Student: The target is a helix-turn-helix domain-containing protein from Enterobacterales: MNEQVIKLPPVLITREKVQQLLGGMSRTTFWRRKKQWAKEGKPFPSPAPGTNPINGGEQYRFSDVMRFFRDHGFIDDTQADI

The starting minibinder is: MKPEDLSKEQLEDSIEEIDEGIEASGYNAIKNFRKFMENRKKKDKKATEMYELSFMFNRFLSEYYKELKAIHEKVLAQ

This is the structural model for those sequences.
């Protein structure tokens, strides 16, 4: 029996929602944190293709954001072994 | 992609994935809270702040998944 790959559509998440997940981090603090993460060699992901980042319109692929937070230790890698 | 655009099978698969996310984020919240308490006792301010943020992140992520689940279930009930 071959294993089926179920392709789910990408889920987008806004910058504002990412800030809420970080405890209500301000836009200025978030921008500063993005610069620091880039310095550490683990930058925050680029906006999803086809989204326009004008005036807080940035949207990101949820999977990219989750991978980023996993890489930074917010999410335990052992969860991925389910 | 909006839940209204998904087939019934895709909605059910999404709900299952969301349920896994709720369980995983809940587990991580507990783990990070324990590490927060441990590092606070050790007086390690850097680690304490990191684990507090990670705990809060996972708590809010769990709530976000619950909101997504409710939306998907509403559409599926049509």
């Amino acid at each position: 029996m071959n294993e089926q790959v179920i392709k789910l559509p990408p889920v987008l998440i806004t910058r504002e929602k990412v800030q809420q997940l970080l405890g209500g981090m301000s836009r200025t603090t978030f921008w500063r944190r993005k610069k620091q993460w880039a310095k550490e060699g683990k930058p925050f992901p680029s906006p999803a293709p086809g989204t326009n980042p004008i005036n807080g319109g940035e949207q990101y692929r949820f999977s990219d954001v989750m991978r980023f937070f996993r890489d930074h230790g917010f999410i335990d890698d052992t969860q991925a072994d389910i | 992609m909006k839940p209204e655009d998904l087939s019934k099978e895709q909605l059910e698969d999404s709900i299952e994935e969301i349920d896994e996310g709720i369980e995983a984020s809940g587990y991580n919240a507990i783990k990070n809270f324990r590490k927060f308490m441990e590092n606070r006792k050790k007086k390690d301010k850097k680690a304490t702040e990191m684990y507090e943020l990670s705990f809060m992140f996972n708590r809010f992520l769990s709530e976000y998944y619950k909101e997504l689940k409710a939306i998907h279930e509403k559409v599926l009930a049509q």

All structures and binding effects here are computed predictions, untested by experiment.

The first design swaps binder Asn28, which hydrogen-bonds to target Gln79, and Leu61, which rests against target Phe62 and Met66. If N28S and L61P were the only differences from the start, would binding remain the same?

Tutor: No, it is predicted to decrease, and no reliable binding arrangement emerges. Proline probably disrupts the binder's second helix, though either swap could contribute.

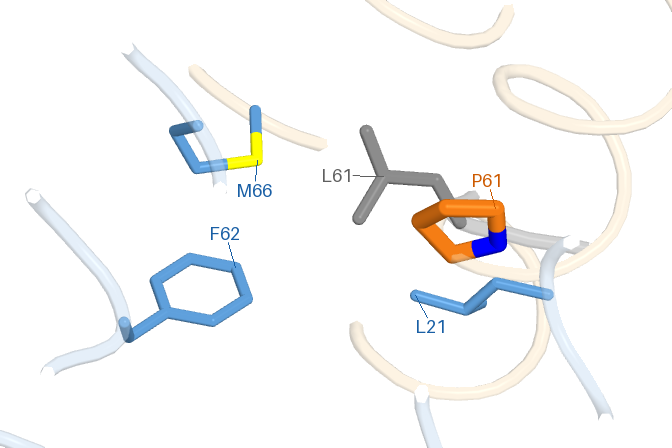
L61P laid onto the earlier pose, with the old side chain gray, the new one orange, and target Leu21, Phe62 and Met66 blue. The close-ups each come from a single predicted structure, whose polar contacts are dashed; the description keeps to bonds found in a majority of the models.

Student: N28L changes the same asparagine, while F57V shrinks binder Phe57, nestled among target Leu21, Phe69, Phe74 and Ile75. Is this design predicted to strengthen or weaken binding?

Tutor: Predicted to weaken it. The new contacts are uncertain, but valine may be too short to fill that hydrophobic patch.

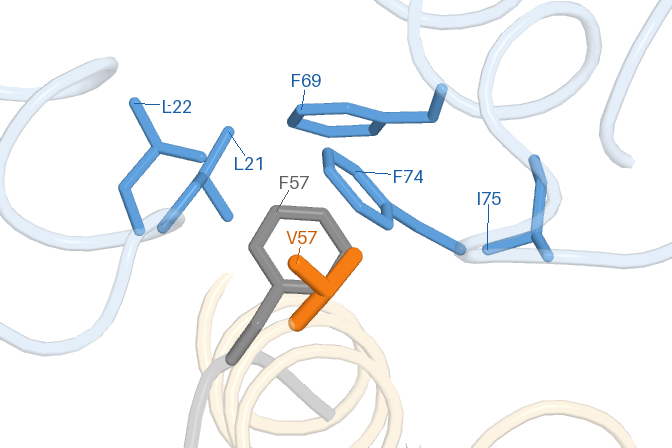
F57V among target Leu21, Leu22, Phe69, Phe74 and Ile75.

Student: Ser25, in the binder's first helix, only grazes target Gln79. Is S25D harmful or helpful?

Tutor: Harmful, apparently: predicted binding falls. The binder's placement becomes uncertain, and so slight an original contact doesn't explain the loss.

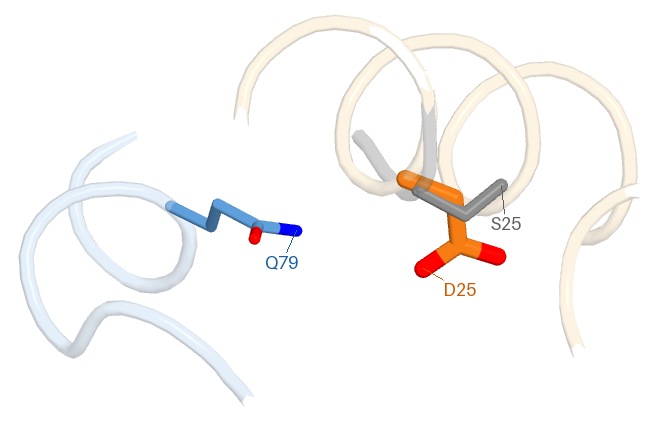
S25D laid onto the earlier pose beside target Gln79.

Student: Take N28L alone, replacing the amide that bonds to target Gln79. Would this design bind weaker than the start, or stronger?

Tutor: Weaker, the prediction suggests, with no dependable pose. Leucine is similar in size but its side chain cannot hydrogen-bond, so this position probably needs the polar group.

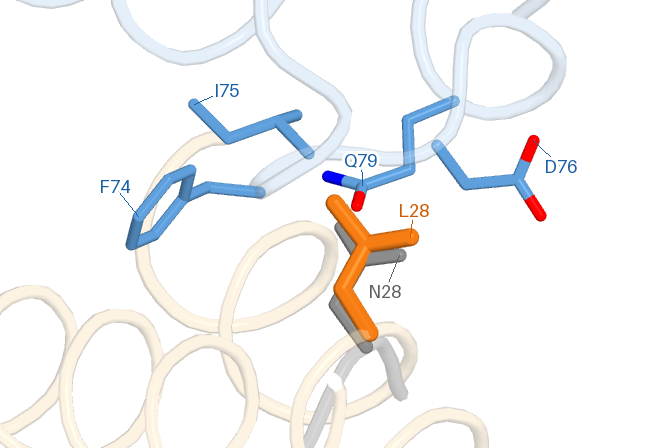
N28L laid onto the earlier pose near target Phe74, Ile75, Asp76 and Gln79.

Student: Binder Met56 brushes target Leu21, and binder Phe60 lies against target Leu21 and Gly23. Pick the word for binding with M56A and F60V: stronger or weaker?

Tutor: Weaker, as modelled, and the interface is unresolved. Both swaps remove nonpolar surface, and valine suits helices poorly; either effect might matter.

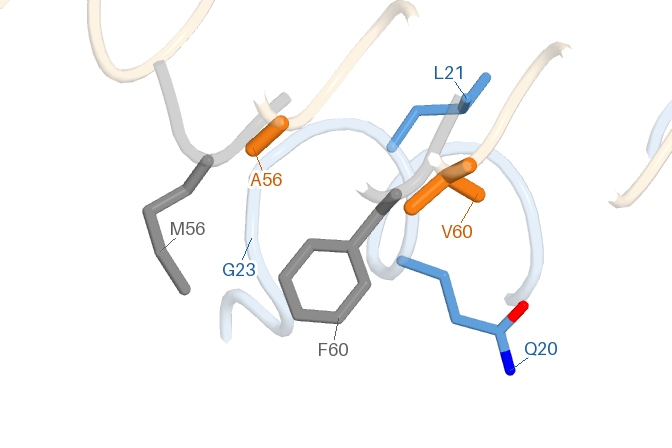
F60V and M56A near target Gln20, Leu21 and Gly23.

Student: Glu17, in the binder's first helix, leans on target Leu8. If E17Y were the only difference, would binding remain the same?

Tutor: No, it is predicted to increase greatly, making this the best design so far. Tyr17 still touches target Leu8. An aromatic ring is plausibly a better neighbour for that greasy side chain than a charged carboxylate. E17Y carries forward.

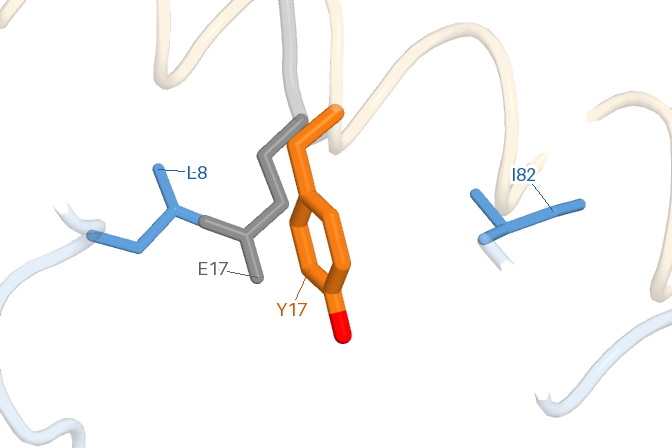
E17Y with target Leu8 and Ile82.

Student: Binder Lys31 forms a salt bridge with target Asp76, and binder Leu61 still meets target Phe62 and Met66. Are K31N and L61M together predicted to strengthen or weaken binding?

Tutor: Predicted to weaken it sharply, leaving no trustworthy pose. Asparagine gives up the positive charge, and flexible methionine may fit less snugly than leucine. Their effects can't be separated.

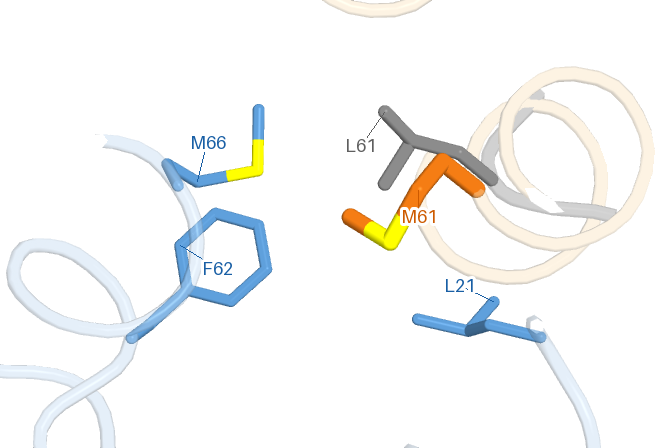
L61M laid onto the earlier pose near target Leu21, Phe62 and Met66.

Student: Binder Ala24 has no lasting target contact at this stage, while binder Glu49 forms a salt bridge with target Arg33. Is A24L with E49R harmful or helpful?

Tutor: Very harmful to predicted binding, apparently. The binder finds no clear placement. Arg49 might repel target Arg33, and leucine might crowd the nearby target loop.

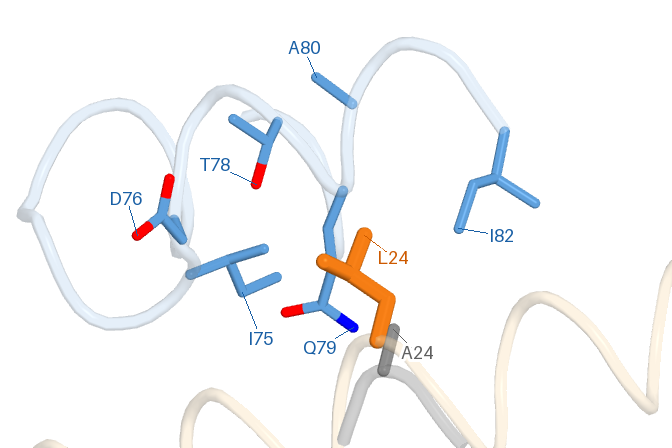
A24L laid onto the earlier pose near target Ile75, Asp76, Thr78 and Gln79.

Student: Binder Asn32 skims target Phe74. Binder Phe57 sits in its hydrophobic patch, here also touching target Leu22 and sharing a backbone hydrogen bond with Leu21. Would N32Y with F57Y bind weaker than the best design so far, or stronger?

Tutor: Much weaker, by prediction, with no reliable contacts to inspect. Burying a hydroxyl at position 57 could be costly, although the added bulk at 32 may also hurt.

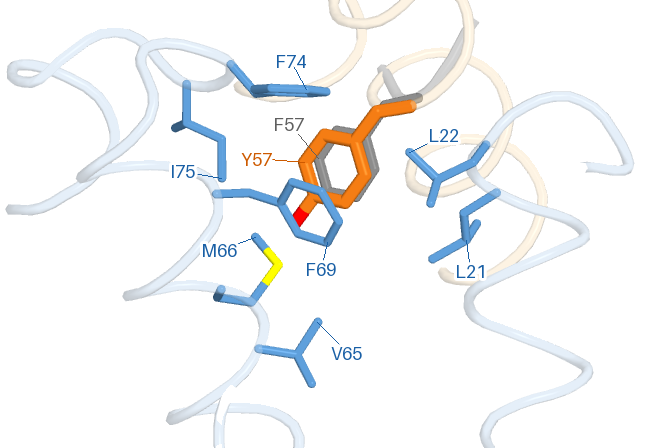
F57Y laid onto the earlier pose among target Leu21, Met66, Phe69, Phe74 and Ile75.

Student: F57R alone replaces that same ring between the target's leucines and phenylalanines. Which word fits its binding: stronger or weaker?

Tutor: Weaker, by a large predicted margin. The pose is uncertain, but this swap isolates position 57. Arginine likely puts a charge where nonpolar neighbours cannot compensate for the water it loses.

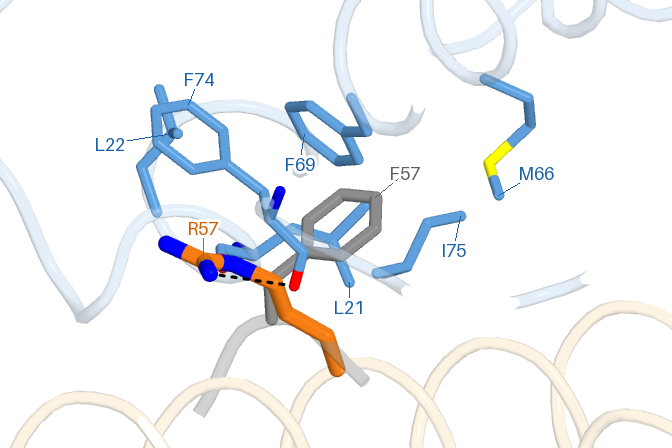
F57R among target Leu21, Leu22, Met66, Phe69, Phe74 and Ile75.

Student: In the binder's second helix, Ser54 touches target Phe74, while the binder's His72 has no regular partner on the target. If S54R and H72I were the only differences, would binding remain the same?

Tutor: No, it is expected to increase greatly, and both swaps join the best design so far. Arg54 lies against target Gly73 and Phe74 and hydrogen-bonds to the backbone of target His72 and Gly73. Ile72 makes no lasting contact. Elsewhere, binder Gln10 meets target Leu8, and binder Asp13 gains contact with target Lys7 and a backbone hydrogen bond to Leu8. Binder Phe57 loses its backbone bond, and Leu61 leaves target Phe62. Arginine's reach to carbonyls at a target helix end may explain the gain, but an indirect effect of Ile72 remains possible.

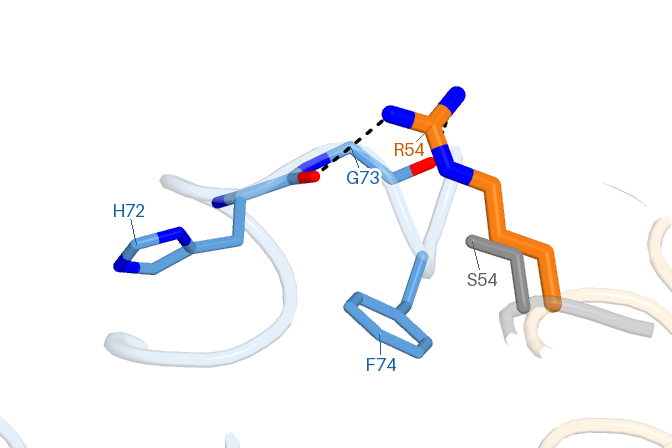
S54R beside target His72, Gly73 and Phe74.

Student: Binder Glu9 doesn't consistently touch the target, and binder Phe60 still covers target Leu21 and Gly23. Is E9T with F60W harmful or helpful?

Tutor: Very harmful, going by the prediction. Thr9 stays unengaged, and Trp60 keeps target Leu21 but loses Gly23. Binder Leu68 picks up target Pro10, while binder Gln10 and Asp13 lose their hold on target Leu8, and Asp13 on Ile6 too. Perhaps the larger ring nudges the binder, or threonine unsettles its first helix.

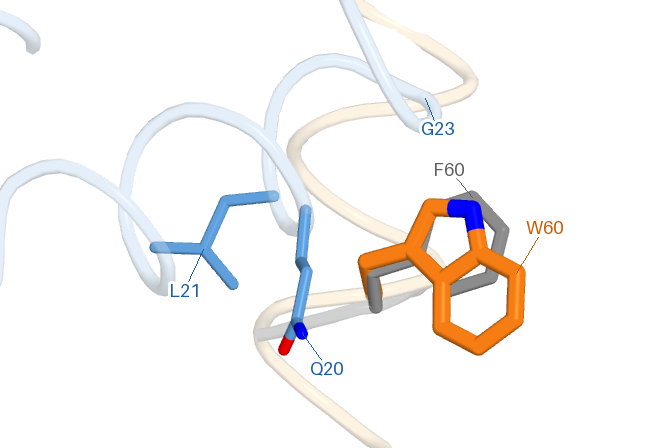
F60W near target Gln20, Leu21 and Gly23.

Student: Binder Lys31 still pairs with target Asp76, and binder Leu61 now contacts target Leu21 and Met66. Would K31A with L61I bind weaker than the best design so far, or stronger?

Tutor: Much weaker, the modelling suggests, without a settled pose. Alanine cannot form the salt bridge, and isoleucine's branching near the backbone may fit poorly. Either could be responsible.

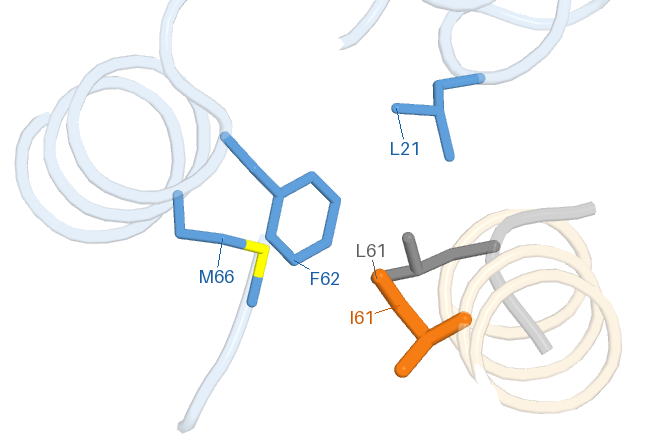
L61I with target Leu21, Phe62 and Met66.

Student: Binder Tyr27 just reaches target Asp81, and binder Phe57 occupies its usual patch. Pick the word for binding with Y27E and F57V: stronger or weaker?

Tutor: Weaker, and the predicted drop is large. Glu27 has no stable contact, while Val57 keeps target Phe69 and Phe74 but trades Leu21 and Ile75 for Leu22. The binder shifts: its second helix gains contacts with target Ile13 and Phe62, and its first loses some with target Ile6, Leu8 and Pro10. Valine probably underfills the patch, and glutamate may be repelled by the target's acidic tail.

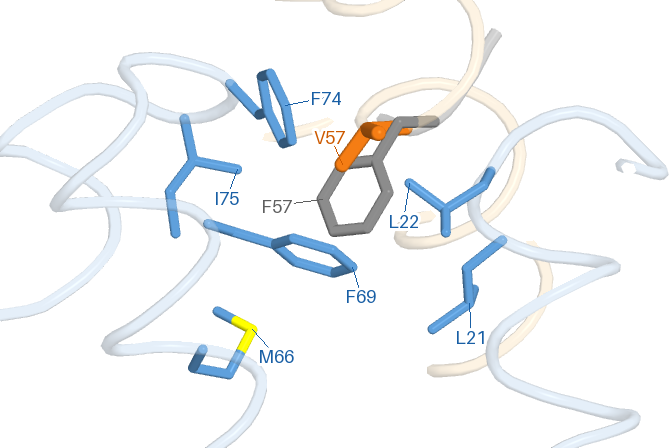
F57V among target Leu21, Leu22, Met66, Phe69, Phe74 and Ile75.

Student: Y27R replaces that same tyrosine near target Asp81, and F60N replaces the ring over target Leu21 and Gly23. With only these differences, would binding remain the same?

Tutor: No, it is predicted to increase, so both swaps carry forward. Arg27 forms a salt bridge with target Asp77. Asn60 still touches target Leu21 and hydrogen-bonds to the backbone of Gln20 and Leu21. A positive charge seems suited to the acidic tail, and an amide to exposed backbone, but neither swap is tested alone.

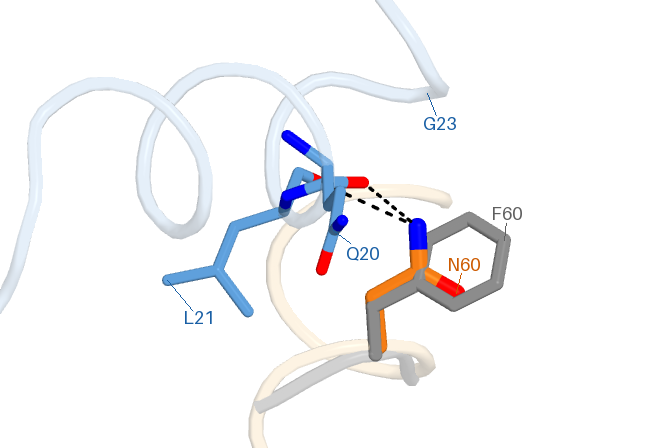
F60N beside target Gln20, Leu21 and Gly23.

Student: Binder Glu20 forms a salt bridge with target Lys7, and binder Leu53 nestles against target Leu22 and Phe74. Are E20K and L53D predicted to strengthen or weaken binding?

Tutor: Predicted to weaken it. Lys20 finds no lasting partner, and Asp53 only brushes target Phe74. Binder Asp13 loses target Lys7 and its backbone bond to Leu8, and binder Tyr17 also lets go of Leu8. Repulsion between lysines and a charge beside the hydrophobic patch are both plausible causes.

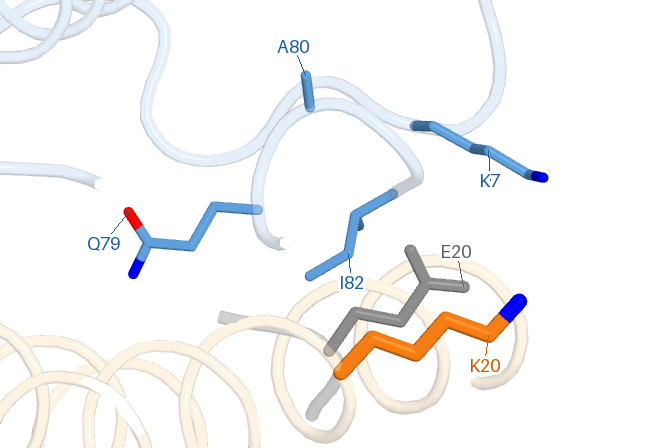
E20K with target Lys7, Gln79, Ala80 and Ile82.

Student: Which design ranks best overall?

Tutor: The one carrying E17Y, Y27R, S54R, F60N and H72I, which has a confidently modelled interface and is predicted to bind far better than the start: MKPEDLSKEQLEDSIEYIDEGIEASGRNAIKNFRKFMENRKKKDKKATEMYELRFMFNRNLSEYYKELKAIIEKVLAQ

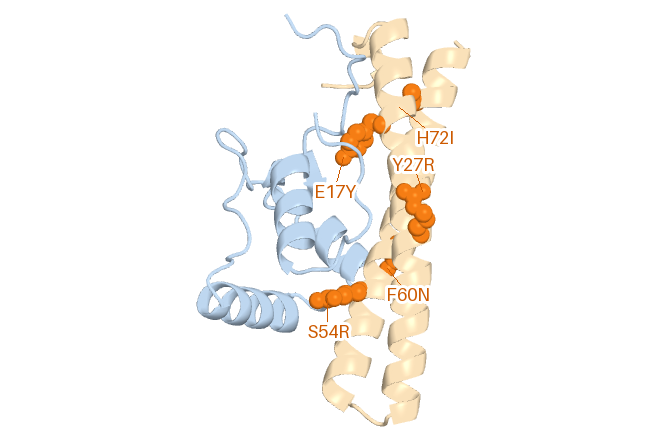
The whole final complex, with the target pale blue, the binder pale orange, and side chains that differ from the start as orange spheres.

Student: What does this target want from a binder?

Tutor: The predictions favor a hydrophobic centre with well-matched polar edges. On the binder's second helix, that means Phe57 against target Leu21, Phe69, Phe74 and Ile75, flanked by leucines at 53 and 61. Around them, the hydrogen-bond donors Arg54, Asn58 and Asn60 reach the target's backbone.

On the first helix, they favor aromatic Tyr17, which in the final design lies along target Lys7 through Pro10 and reaches Phe62 and Gln79. They also favor an amide at binder position 28, now bonded to the backbone of target Asp76 and Asp77. Charges complement their neighbours: binder Glu20 faces target Lys7, and binder Arg27 faces target Asp77.

Single swaps support the choices at 17, 28 and 57, and argue against aspartate at 25; the rest relies on paired swaps or modelled contacts. With that caution, the predictions favor keeping binder Phe57, Leu61 and Lys31, and avoiding proline within the helix, valine or tryptophan at 60, charges in the hydrophobic patch, and like charges facing each other.